The binder covered a patch of helices and loops on a DUF503 family protein from Fundicoccus ignavus, a surface mixing charged and hydrophobic side chains. A structure prediction model supplied every structure and binding outcome below; none was measured.

Target: MVMQMFVIAVRIELIIDEAFSLKDKRSIVKSMLVKLQQKFKLSGAEVDRLDQVNAATIGLAIVANDLRYAQSVLQKAVNFIDISYPIEIISIEWLDGVGEYD

Starting antibody Fv, numbered sequentially along each chain: VH: EVQLVESGGGLIQPGGSLRLSCAASGFTFDDYEMSWVRQAPGKGLEWVSVIEVTGDTNYADSVKGRFTISRDNSKNTLYLQMSSLRAEDTAVYYCARQAKLALDYWGQGTMVTVSS VL: DIQMTQSPFTLSASVGDRVTITCRASQSIGSNFNWYQQKPGKAPKLLIYAATKLQSGVPSRFSGSESGTDFTLTISSLQPEDFATYYCQQSSEEPWTFGQGTKVEIK

Computed backbone of the complex, before any changes:
Amino acid sequence: MVMQMFVIAVRIELIIDEAFSLKDKRSIVKSMLVKLQQKFKLSGAEVDRLDQVNAATIGLAIVANDLRYAQSVLQKAVNFIDISYPIEIISIEWLDGVGEYD
Amino acid sequence: EVQLVESGGGLIQPGGSLRLSCAASGFTFDDYEMSWVRQAPGKGLEWVSVIEVTGDTNYADSVKGRFTISRDNSKNTLYLQMSSLRAEDTAVYYCARQAKLALDYWGQGTMVTVSS
Amino acid sequence: DIQMTQSPFTLSASVGDRVTITCRASQSIGSNFNWYQQKPGKAPKLLIYAATKLQSGVPSRFSGSESGTDFTLTISSLQPEDFATYYCQQSSEEPWTFGQGTKVEIK
């Protein structure tokens, strides 16, 4: 039996519609990350654009033993923020080859 | 088509209990946070409760400790268990879906009347 | 709790009029602000979310604007179907709160 471990990540560039202040933006981003971690059991952080009022770069990562499952979870997480928040996703970068360990 | 259909309203005496249901269809129910909002006759809208996709809940102070929001994702159904009902709880109760930090679809409402 | 102060409470207008309804938040809420329309005996309907964005299916005569904690709903040319009660609502923090409503009546 071969043990498989996958670590995969996405980098999401988004516009946060009409945040008025850095405090407002950071509150929204914190809410997103908390809910993503709780619902999807993944790791997440704001990884760039930390000082921009209307933009954020979000990194999400998961470890799993099934690649298709891991990809599905990350896609569902992206869909969740698109549903729940008045944001625009500009781009999604899948970080292929982050890790596969035997 | 998104549909939300409330049921379970009626006439109840003060101190009584009632459970409201909201049947959801036309969307992936478990991807959405869901809320109850009420409107007393001739009055404005009052947010009552939310259940998040995580299962976390929150309540308006006026109902905290007396009302319990819950959901059954396998049945696409939202619930509001109301207990220790008071005359001031008399209202139309709306089920609403959250999207874009707003309530984008509402049911038709179900009337709860709390009177002797 | 965040208080939403809506004005006017009642507004009389004629078909074709430009109608403006205002709402003020008791503290900063960013663009976490929505407008709803409610006709008698019907459920509310979302008109505008994120202060300025039109919900799908809402006519372009409706628009929202924001300045600080002041928010405005404008109907550029009032139609017969627009006679209704309008509610503002903040979604910045729970409990989510509504304004008291503005009833737009036929003159």
């Amino acid at each position: 039996m071969v043990m498989q471990m996958f670590v995969i990540a996405v980098r999401i560039e988004l516009i946060i519609d009409e945040a008025f202040s850095l405090k407002d933006k950071r509150s929204i981003v914190k809410s997103m990350l908390v809910k993503l971690q709780q619902k999807f059991k993944l790791s997440g952080a704001e990884v760039d654009r930390l000082d921009q009022v209307n933009a954020a770069t979000i990194g999400l990562a998961i470890v799993a033993n099934d690649l298709r499952y891991a990809q599905s979870v990350l896609q569902k997480a992206v869909n969740f923020i698109d549903i729940s928040y008045p944001i625009e996703i500009i781009s999604i970068e899948w970080l292929d080859g982050v890790g596969e360990y035997d | 088509e998104v549909q939300l259909v409330e049921s379970g309203g009626g006439l109840i005496q003060p101190g009584g209990s009632l459970r409201l249901s909201c049947a959801a269809s036309g969307f992936t129910f478990d991807d959405y946070e869901m809320s109850w909002v009420r409107q007393a006759p001739g009055k404005g809208l009052e947010w009552v409760s939310v259940i998040e996709v995580t299962g976390d809940t929150n309540y308006a102070d006026s109902v905290k400790g007396r009302f319990t929001i819950s959901r059954d994702n396998s049945k696409n159904t939202l619930y509001l268990q109301m207990s220790s009902l008071r005359a001031e709880d008399t209202a139309v109760y709306y089920c609403a879906r959250q999207a874009k930090l707003a309530l984008d679809y509402w049911g038709q409402g179900t009337m709860v009347t709390v009177s002797s | 709790d965040i208080q939403m102060t809506q004005s006017p409470f009642t507004l009389s207008a004629s078909v074709g009029d430009r109608v403006t309804i205002t709402c003020r938040a008791s503290q900063s809420i960013g663009s976490n602000f929505n407008w709803y329309q409610q006709k008698p005996g019907k459920a509310p309907k979302l008109l505008i979310y994120a202060a300025t964005k039109l919900q799908s299916g809402v006519p372009s005569r409706f628009s929202g604007s924001e300045s600080g904690t002041d928010f405005t709903l404008t109907i550029s040319s009032l139609q017969p179907e627009d006679f209704a009660t309008y509610y503002c609502q903040q979604s910045s923090e729970e409990p989510w709160t509504f304004g008291q409503g503005t009833k737009v009546e036929i003159k």

At the start, heavy Lys100 and Leu101 made backbone hydrogen bonds to the target's Ile83 and Ser84, and heavy Glu33 and Glu52 paired with its Lys35. The light chain lay against the target's Asp17, Asp24 and Pro86. Each variant was built on the best design so far, the reference, and compared with it.

## Variant 1

The mutations were heavy Tyr32 to Met and Asp56 to Gln, and light Thr52 to Gly and Lys53 to Asn. What followed for predicted binding was severe impairment. Heavy Tyr32 had rested on the target's Ile83 and light Lys53 had paired with its Asp17, but the variant could not be placed reliably, leaving its contacts unknown.

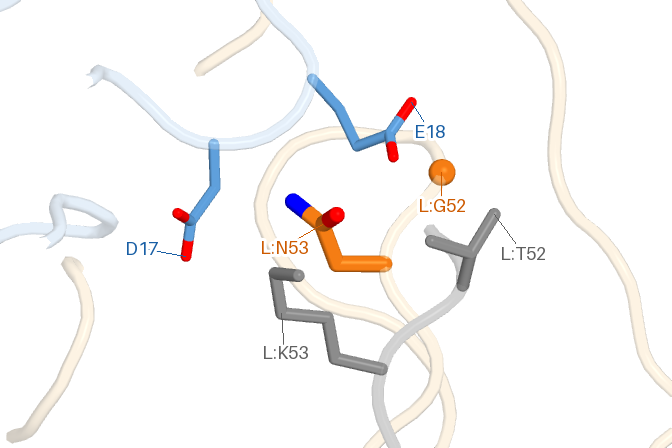
Light Lys53 to Asn and Thr52 to Gly near Asp17 and Glu18, with old side chains gray, new ones orange and target residues blue. Each close-up shows one of several predicted models, with close polar atoms joined by dashes; the discussion ignores those that don't recur across predictions.

## Variant 2

The heavy Tyr32 to Met and Asp56 to Met variant was predicted to lose much affinity. Again no dependable pose emerged. Heavy Asp56 had only grazed the target, so losing the ring on target Ile83 seemed the likelier cause, although both variants replaced both residues.

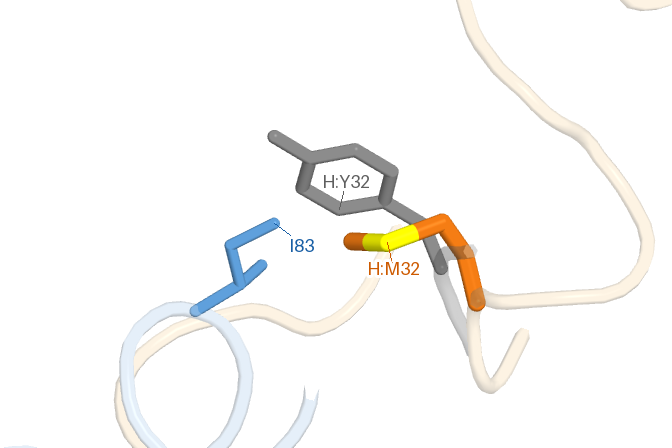
Heavy Tyr32 to Met beside target Ile83.

## Variant 3

Heavy Val53 to Ile and Leu101 to Met were tried with light Asn32 to Ser and Thr52 to Ser; modelled binding rose. Heavy Ile53 still met the target's Lys39 and Phe80, and heavy Met101 its Tyr85 and Pro86, perhaps fitting more snugly. Light Ser52 gained a hydrogen bond to target Glu18. All four mutations entered the reference, their contributions unseparated.

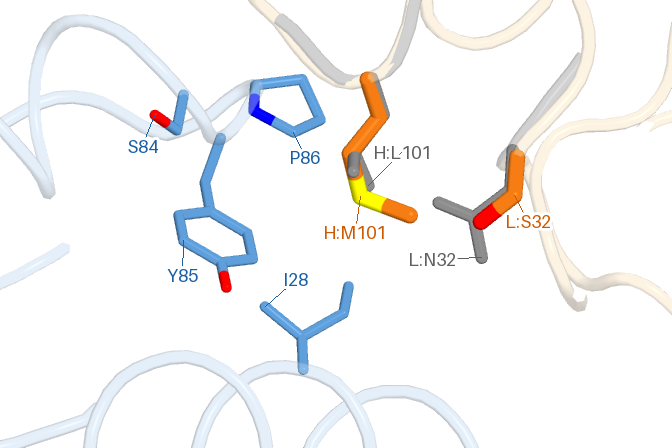
Heavy Leu101 to Met and light Asn32 to Ser, with target Ile28, Ser84, Tyr85 and Pro86.

## Variant 4

The binder was changed by heavy Ile53 to Phe and light Lys53 to Asn. The predicted result was a large impairment. The new ring reached target Phe40, but neighboring contacts shifted, suggesting excess bulk. Light Asn53, being neutral, also lost the salt bridge to target Asp17.

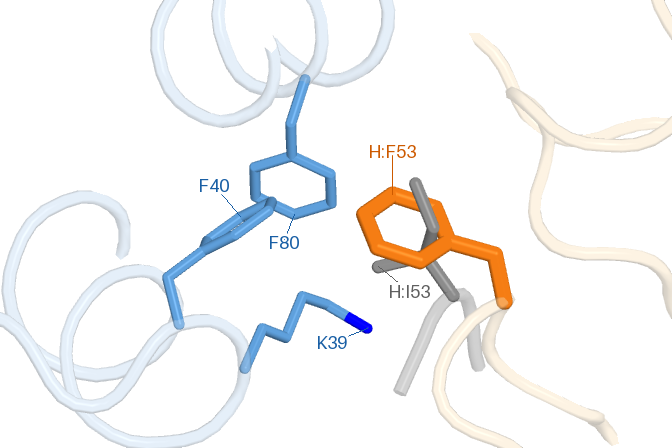
Heavy Ile53 to Phe by target Lys39, Phe40 and Phe80, with the old binder laid onto the new pose.

## Variant 5

The heavy Asp31 to Glu and light Ser31 to Ile variant was predicted to gain affinity. Light Ser31 had lain against target Glu18; isoleucine also reached Asp24 and Ile28, plausibly burying more nonpolar surface. Heavy Glu31 stayed on target Ile83 but gave up the aspartate's salt bridge to Lys76. Both mutations were carried forward.

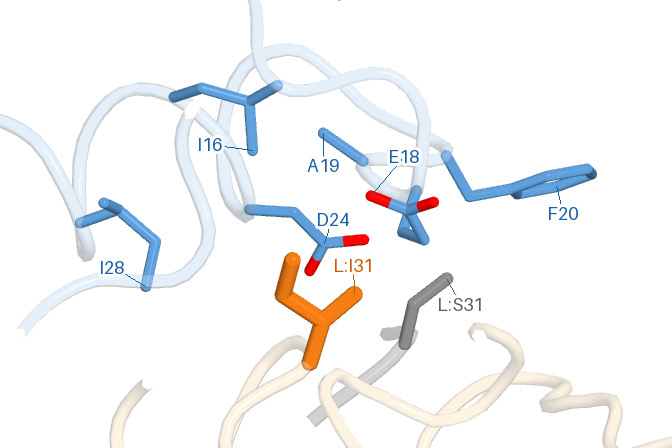
Light Ser31 to Ile among target Glu18, Asp24 and Ile28.

## Variant 6

Heavy Glu31 to Asp and Glu52 to Asp were tried with light Ile31 to Arg and Lys53 to Val; binding dropped in the model. The shorter heavy Asp52 paired with target Lys39 but no longer Lys35. Light Arg31 hydrogen-bonded to the backbone of target Glu18 but left Ile28, possibly a poor trade.

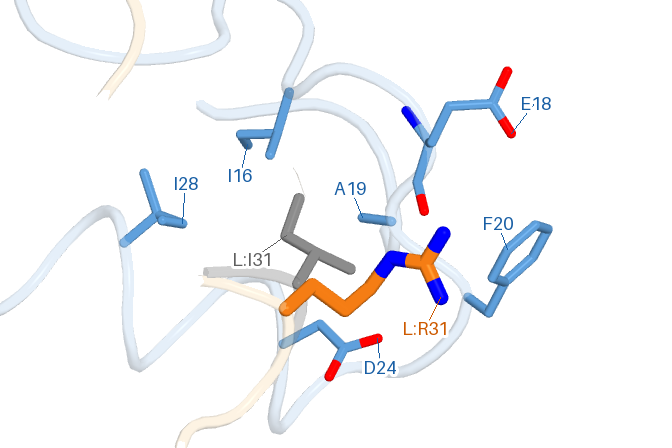
Light Ile31 to Arg near target Glu18, Phe20, Asp24 and Ile28.

## Variant 7

The mutations were heavy Tyr32 to Ile and Ala99 to Ser. Severe impairment of predicted binding followed. Heavy Ile32 still touched target Ile83, and Ser99 added a hydrogen bond to its backbone, but heavy Glu31 lost its packing there. Either mutation may have disturbed how the loops sat.

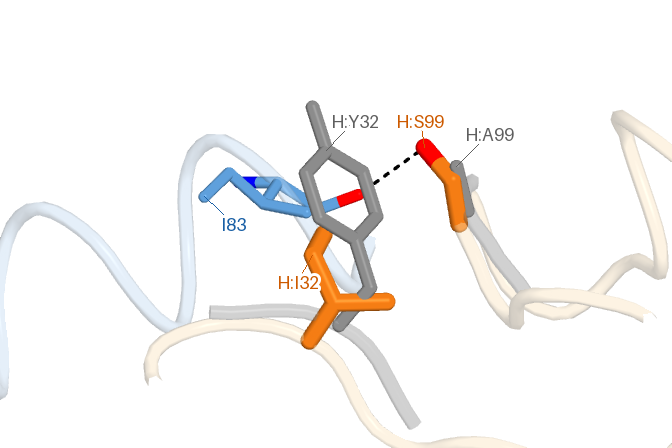
Heavy Ala99 to Ser and Tyr32 to Ile around target Ile83.

## Variant 8

The heavy Ile53 to Val and light Ile31 to Ser variant was expected to lose affinity heavily. Both restored starting residues. Heavy Val53 still reached target Phe80, whereas light Ser31 lost Asp24 and Ile28 and bonded to the Glu18 backbone. Hydrophobic coverage apparently mattered more than that bond.

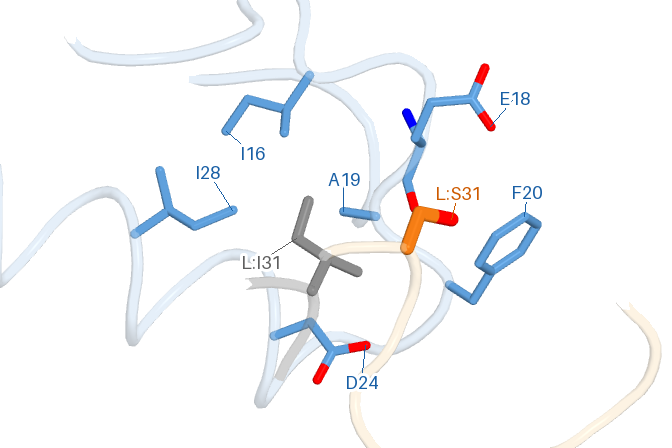
Light Ile31 to Ser among target Glu18, Asp24 and Ile28.

## Variant 9

Heavy Glu31 to Asp, Ala99 to Gly and Met101 to Leu were tried with light Ile31 to Ser; modelled binding fell steeply. Heavy Leu101 kept the methionine's contacts, but heavy Asp31 only brushed target Ile83, and light Ser31 again lost Asp24 and Ile28. Glycine may also have loosened heavy CDR3.

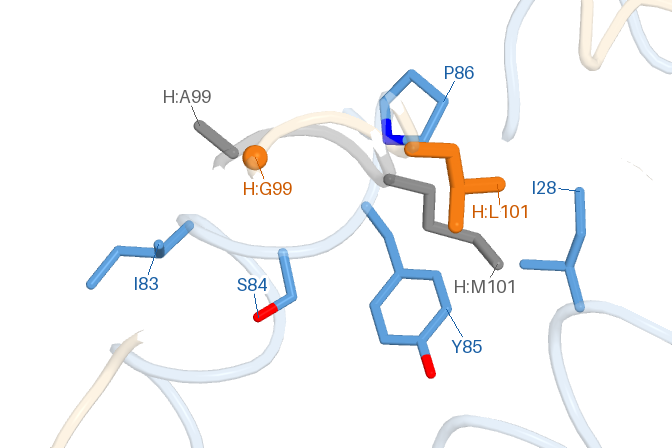
Heavy Met101 to Leu and Ala99 to Gly, with target Ile83, Ser84, Tyr85 and Pro86.

## Variant 10

The binder was changed by light Ala50 to His alone. The predicted consequence was a large impairment. Alanine had nestled against target Glu18 and Pro86. Histidine kept Pro86 and bonded to the Asp17 backbone but lost Glu18, suggesting that the space suited a small side chain.

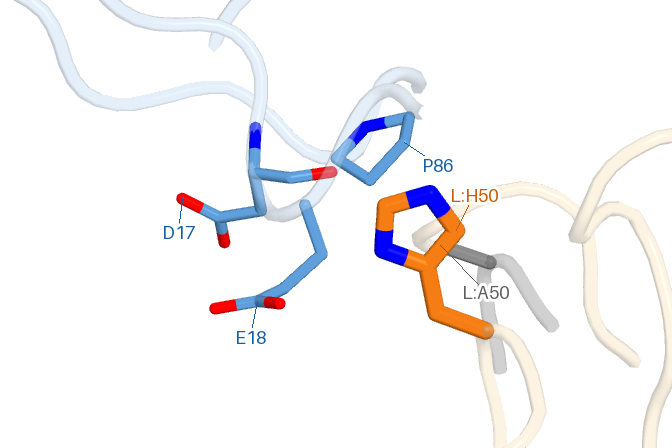
Light Ala50 to His beside target Asp17, Glu18 and Pro86.

## Variant 11

The variant with heavy Glu31 to Tyr and Thr54 to Val, plus light Ser32 to Ala and Ser52 to Pro, was predicted to lose affinity. Heavy Tyr31 and Val54 kept their contacts with target Ile83 and Lys39. Light Pro52 took up target Glu18 while light Ala50 lost it. These modest shifts left the cause unclear.

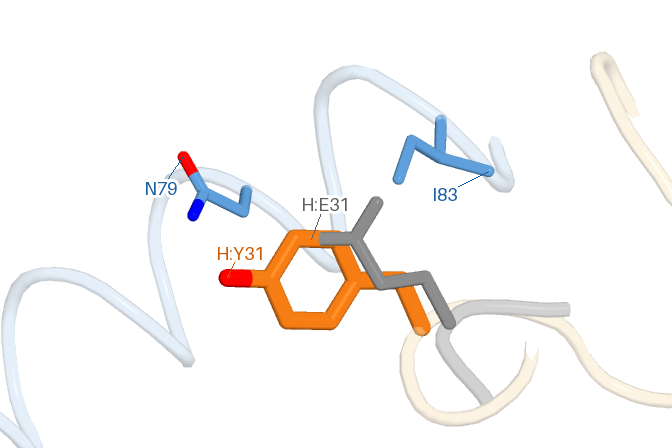
Heavy Glu31 to Tyr near target Asn79 and Ile83.

## Variant 12

Heavy Glu31 to Tyr and Glu52 to Tyr were tried with light Ser28 to Arg and Ser32 to Thr; computed binding dropped. Heavy Tyr52 leaned on target Lys35 but could not replace the glutamate's salt bridges to Lys35 and Lys39, a likely cost. The mutated light residues only skimmed the target.

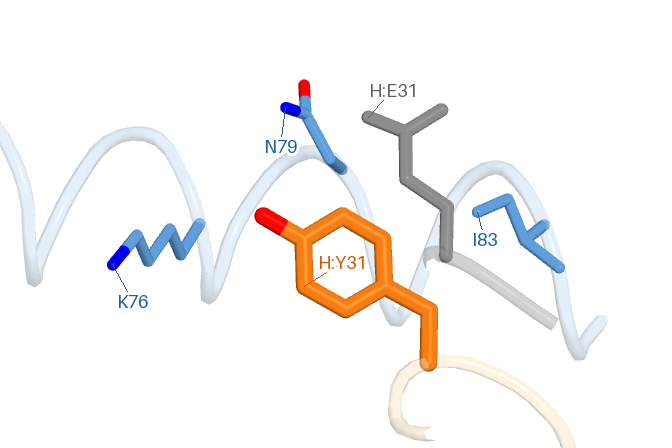
Heavy Glu31 to Tyr with target Lys76, Asn79 and Ile83.

## Variant 13

The sole mutation was heavy Leu103 to Phe. What followed for predicted binding was enhancement, and this became the reference. Neither residue made steady contact with the target, so contacts did not explain the gain. The ring may have supported heavy CDR3 or the pairing of the chains.

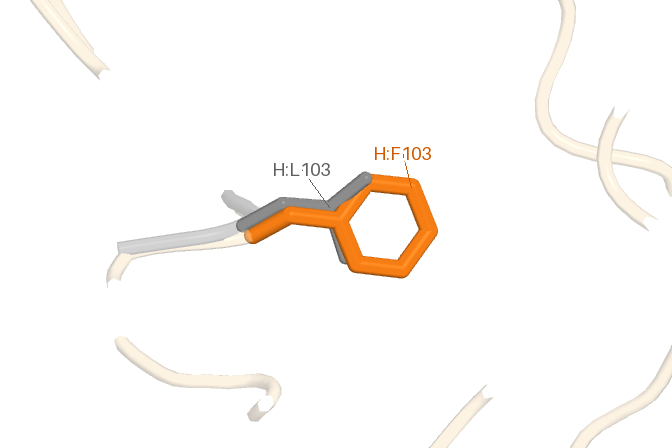
Heavy Leu103 to Phe, with no target residue close enough to draw.

## Variant 14

The heavy Ala99 to Pro and light Ser28 to Ala variant was predicted to lose much affinity. Proline pressed on target Ile83, which alanine had only grazed, but its rigid backbone may have strained heavy CDR3. Light Ala28 lost a faint contact with target Lys23, and light Ile31 left Asp24.

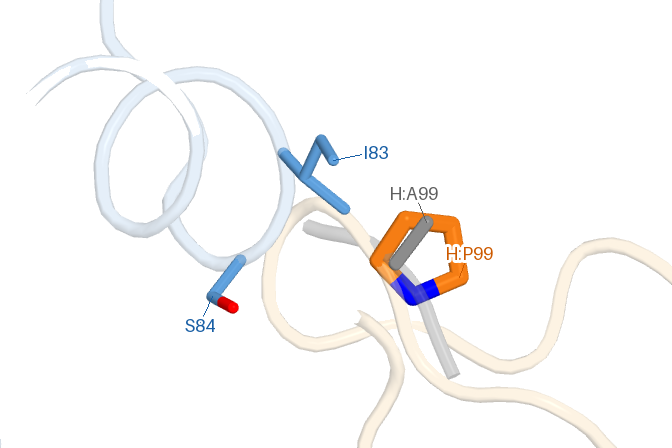
Heavy Ala99 to Pro beside target Ile83 and Ser84.

## Variant 15

Heavy Thr54 to Ile was tried with light Gly30 to Asp, Ser32 to Thr and Tyr49 to Arg; modelled binding declined. Light Asp30 hydrogen-bonded to target Ser27, and light Arg49 paired with Asp17. However, light positions 49 and 50 both lost target Pro86, which the new contact from light Thr32 perhaps could not offset.

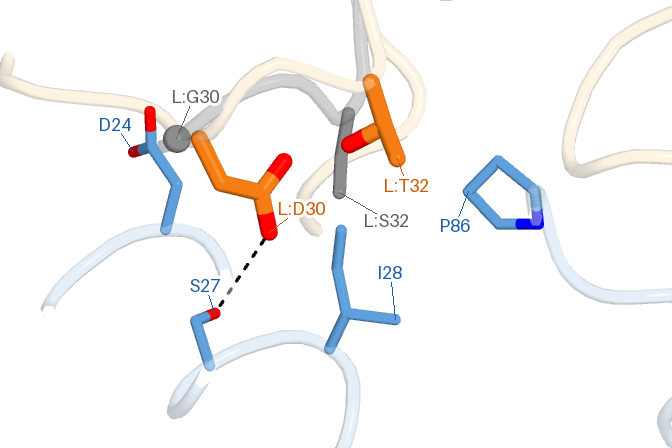
Light Gly30 to Asp and Ser32 to Thr, with target Asp24, Ser27, Ile28 and Pro86.

## Variant 16

The binder was changed by heavy Lys100 to Ile and light Ser52 to Tyr. Predicted binding was impaired. Heavy Ile100 preserved the backbone pairing and added packing on target Tyr85, but lacked the amine that had bonded to the Asp82 backbone, a plausible cost. Light Tyr52 found no steady partner.

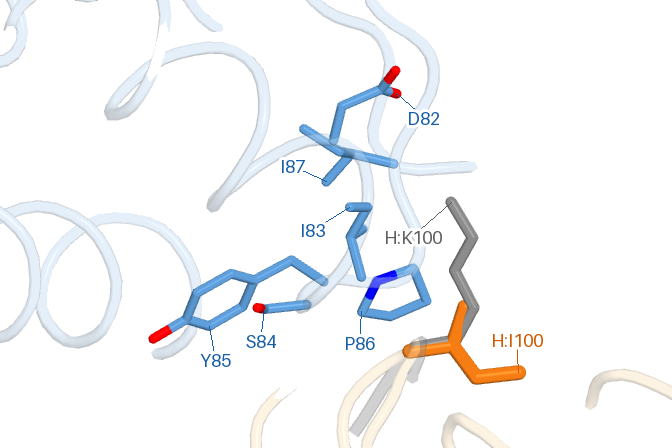
Heavy Lys100 to Ile along target Asp82 to Ile87.

## The final design

Variant 13 was the best overall, with a confidently modelled interface and far better predicted binding than the start. It carried heavy Asp31 to Glu, Val53 to Ile, Leu101 to Met and Leu103 to Phe, with light Ser31 to Ile, Asn32 to Ser and Thr52 to Ser.

Final sequence: VH: EVQLVESGGGLIQPGGSLRLSCAASGFTFDEYEMSWVRQAPGKGLEWVSVIEITGDTNYADSVKGRFTISRDNSKNTLYLQMSSLRAEDTAVYYCARQAKMAFDYWGQGTMVTVSS VL: DIQMTQSPFTLSASVGDRVTITCRASQSIGISFNWYQQKPGKAPKLLIYAASKLQSGVPSRFSGSESGTDFTLTISSLQPEDFATYYCQQSSEEPWTFGQGTKVEIK

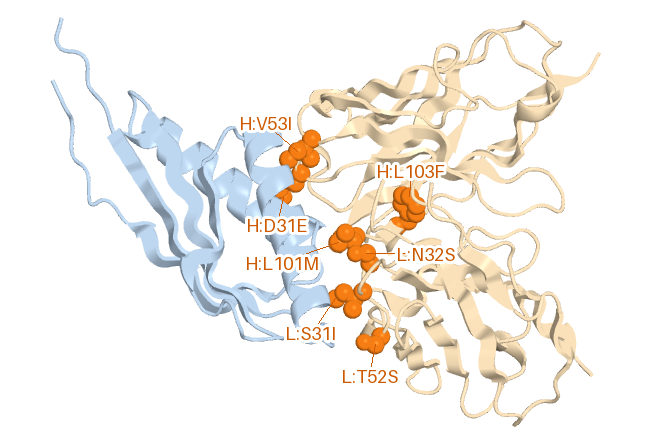
The final complex, with the target pale blue, the binder pale orange and side chains that differ from the start as orange spheres.

The predictions favored a binder anchored on the target's Asp82 to Pro86 stretch through heavy Lys100 and Met101, with alanine at heavy 99 and phenylalanine at heavy 103. They favored hydrophobic cover around that anchor: heavy Tyr32 on target Ile83, heavy Ile53 on Phe80, light Tyr49 and Ala50 on Pro86, and light Ile31 reaching Ile28. The target's Lys35 and Lys39 were best met by glutamates at heavy 33 and 52.

The predictions argued most directly against bulk at light 50. From combined mutations, they also discouraged polar residues at light 31, an aromatic ring at heavy 53, and replacing heavy Tyr32, Glu52, Ala99 or Lys100. An added hydrogen bond seldom rescued a variant that had lost packing.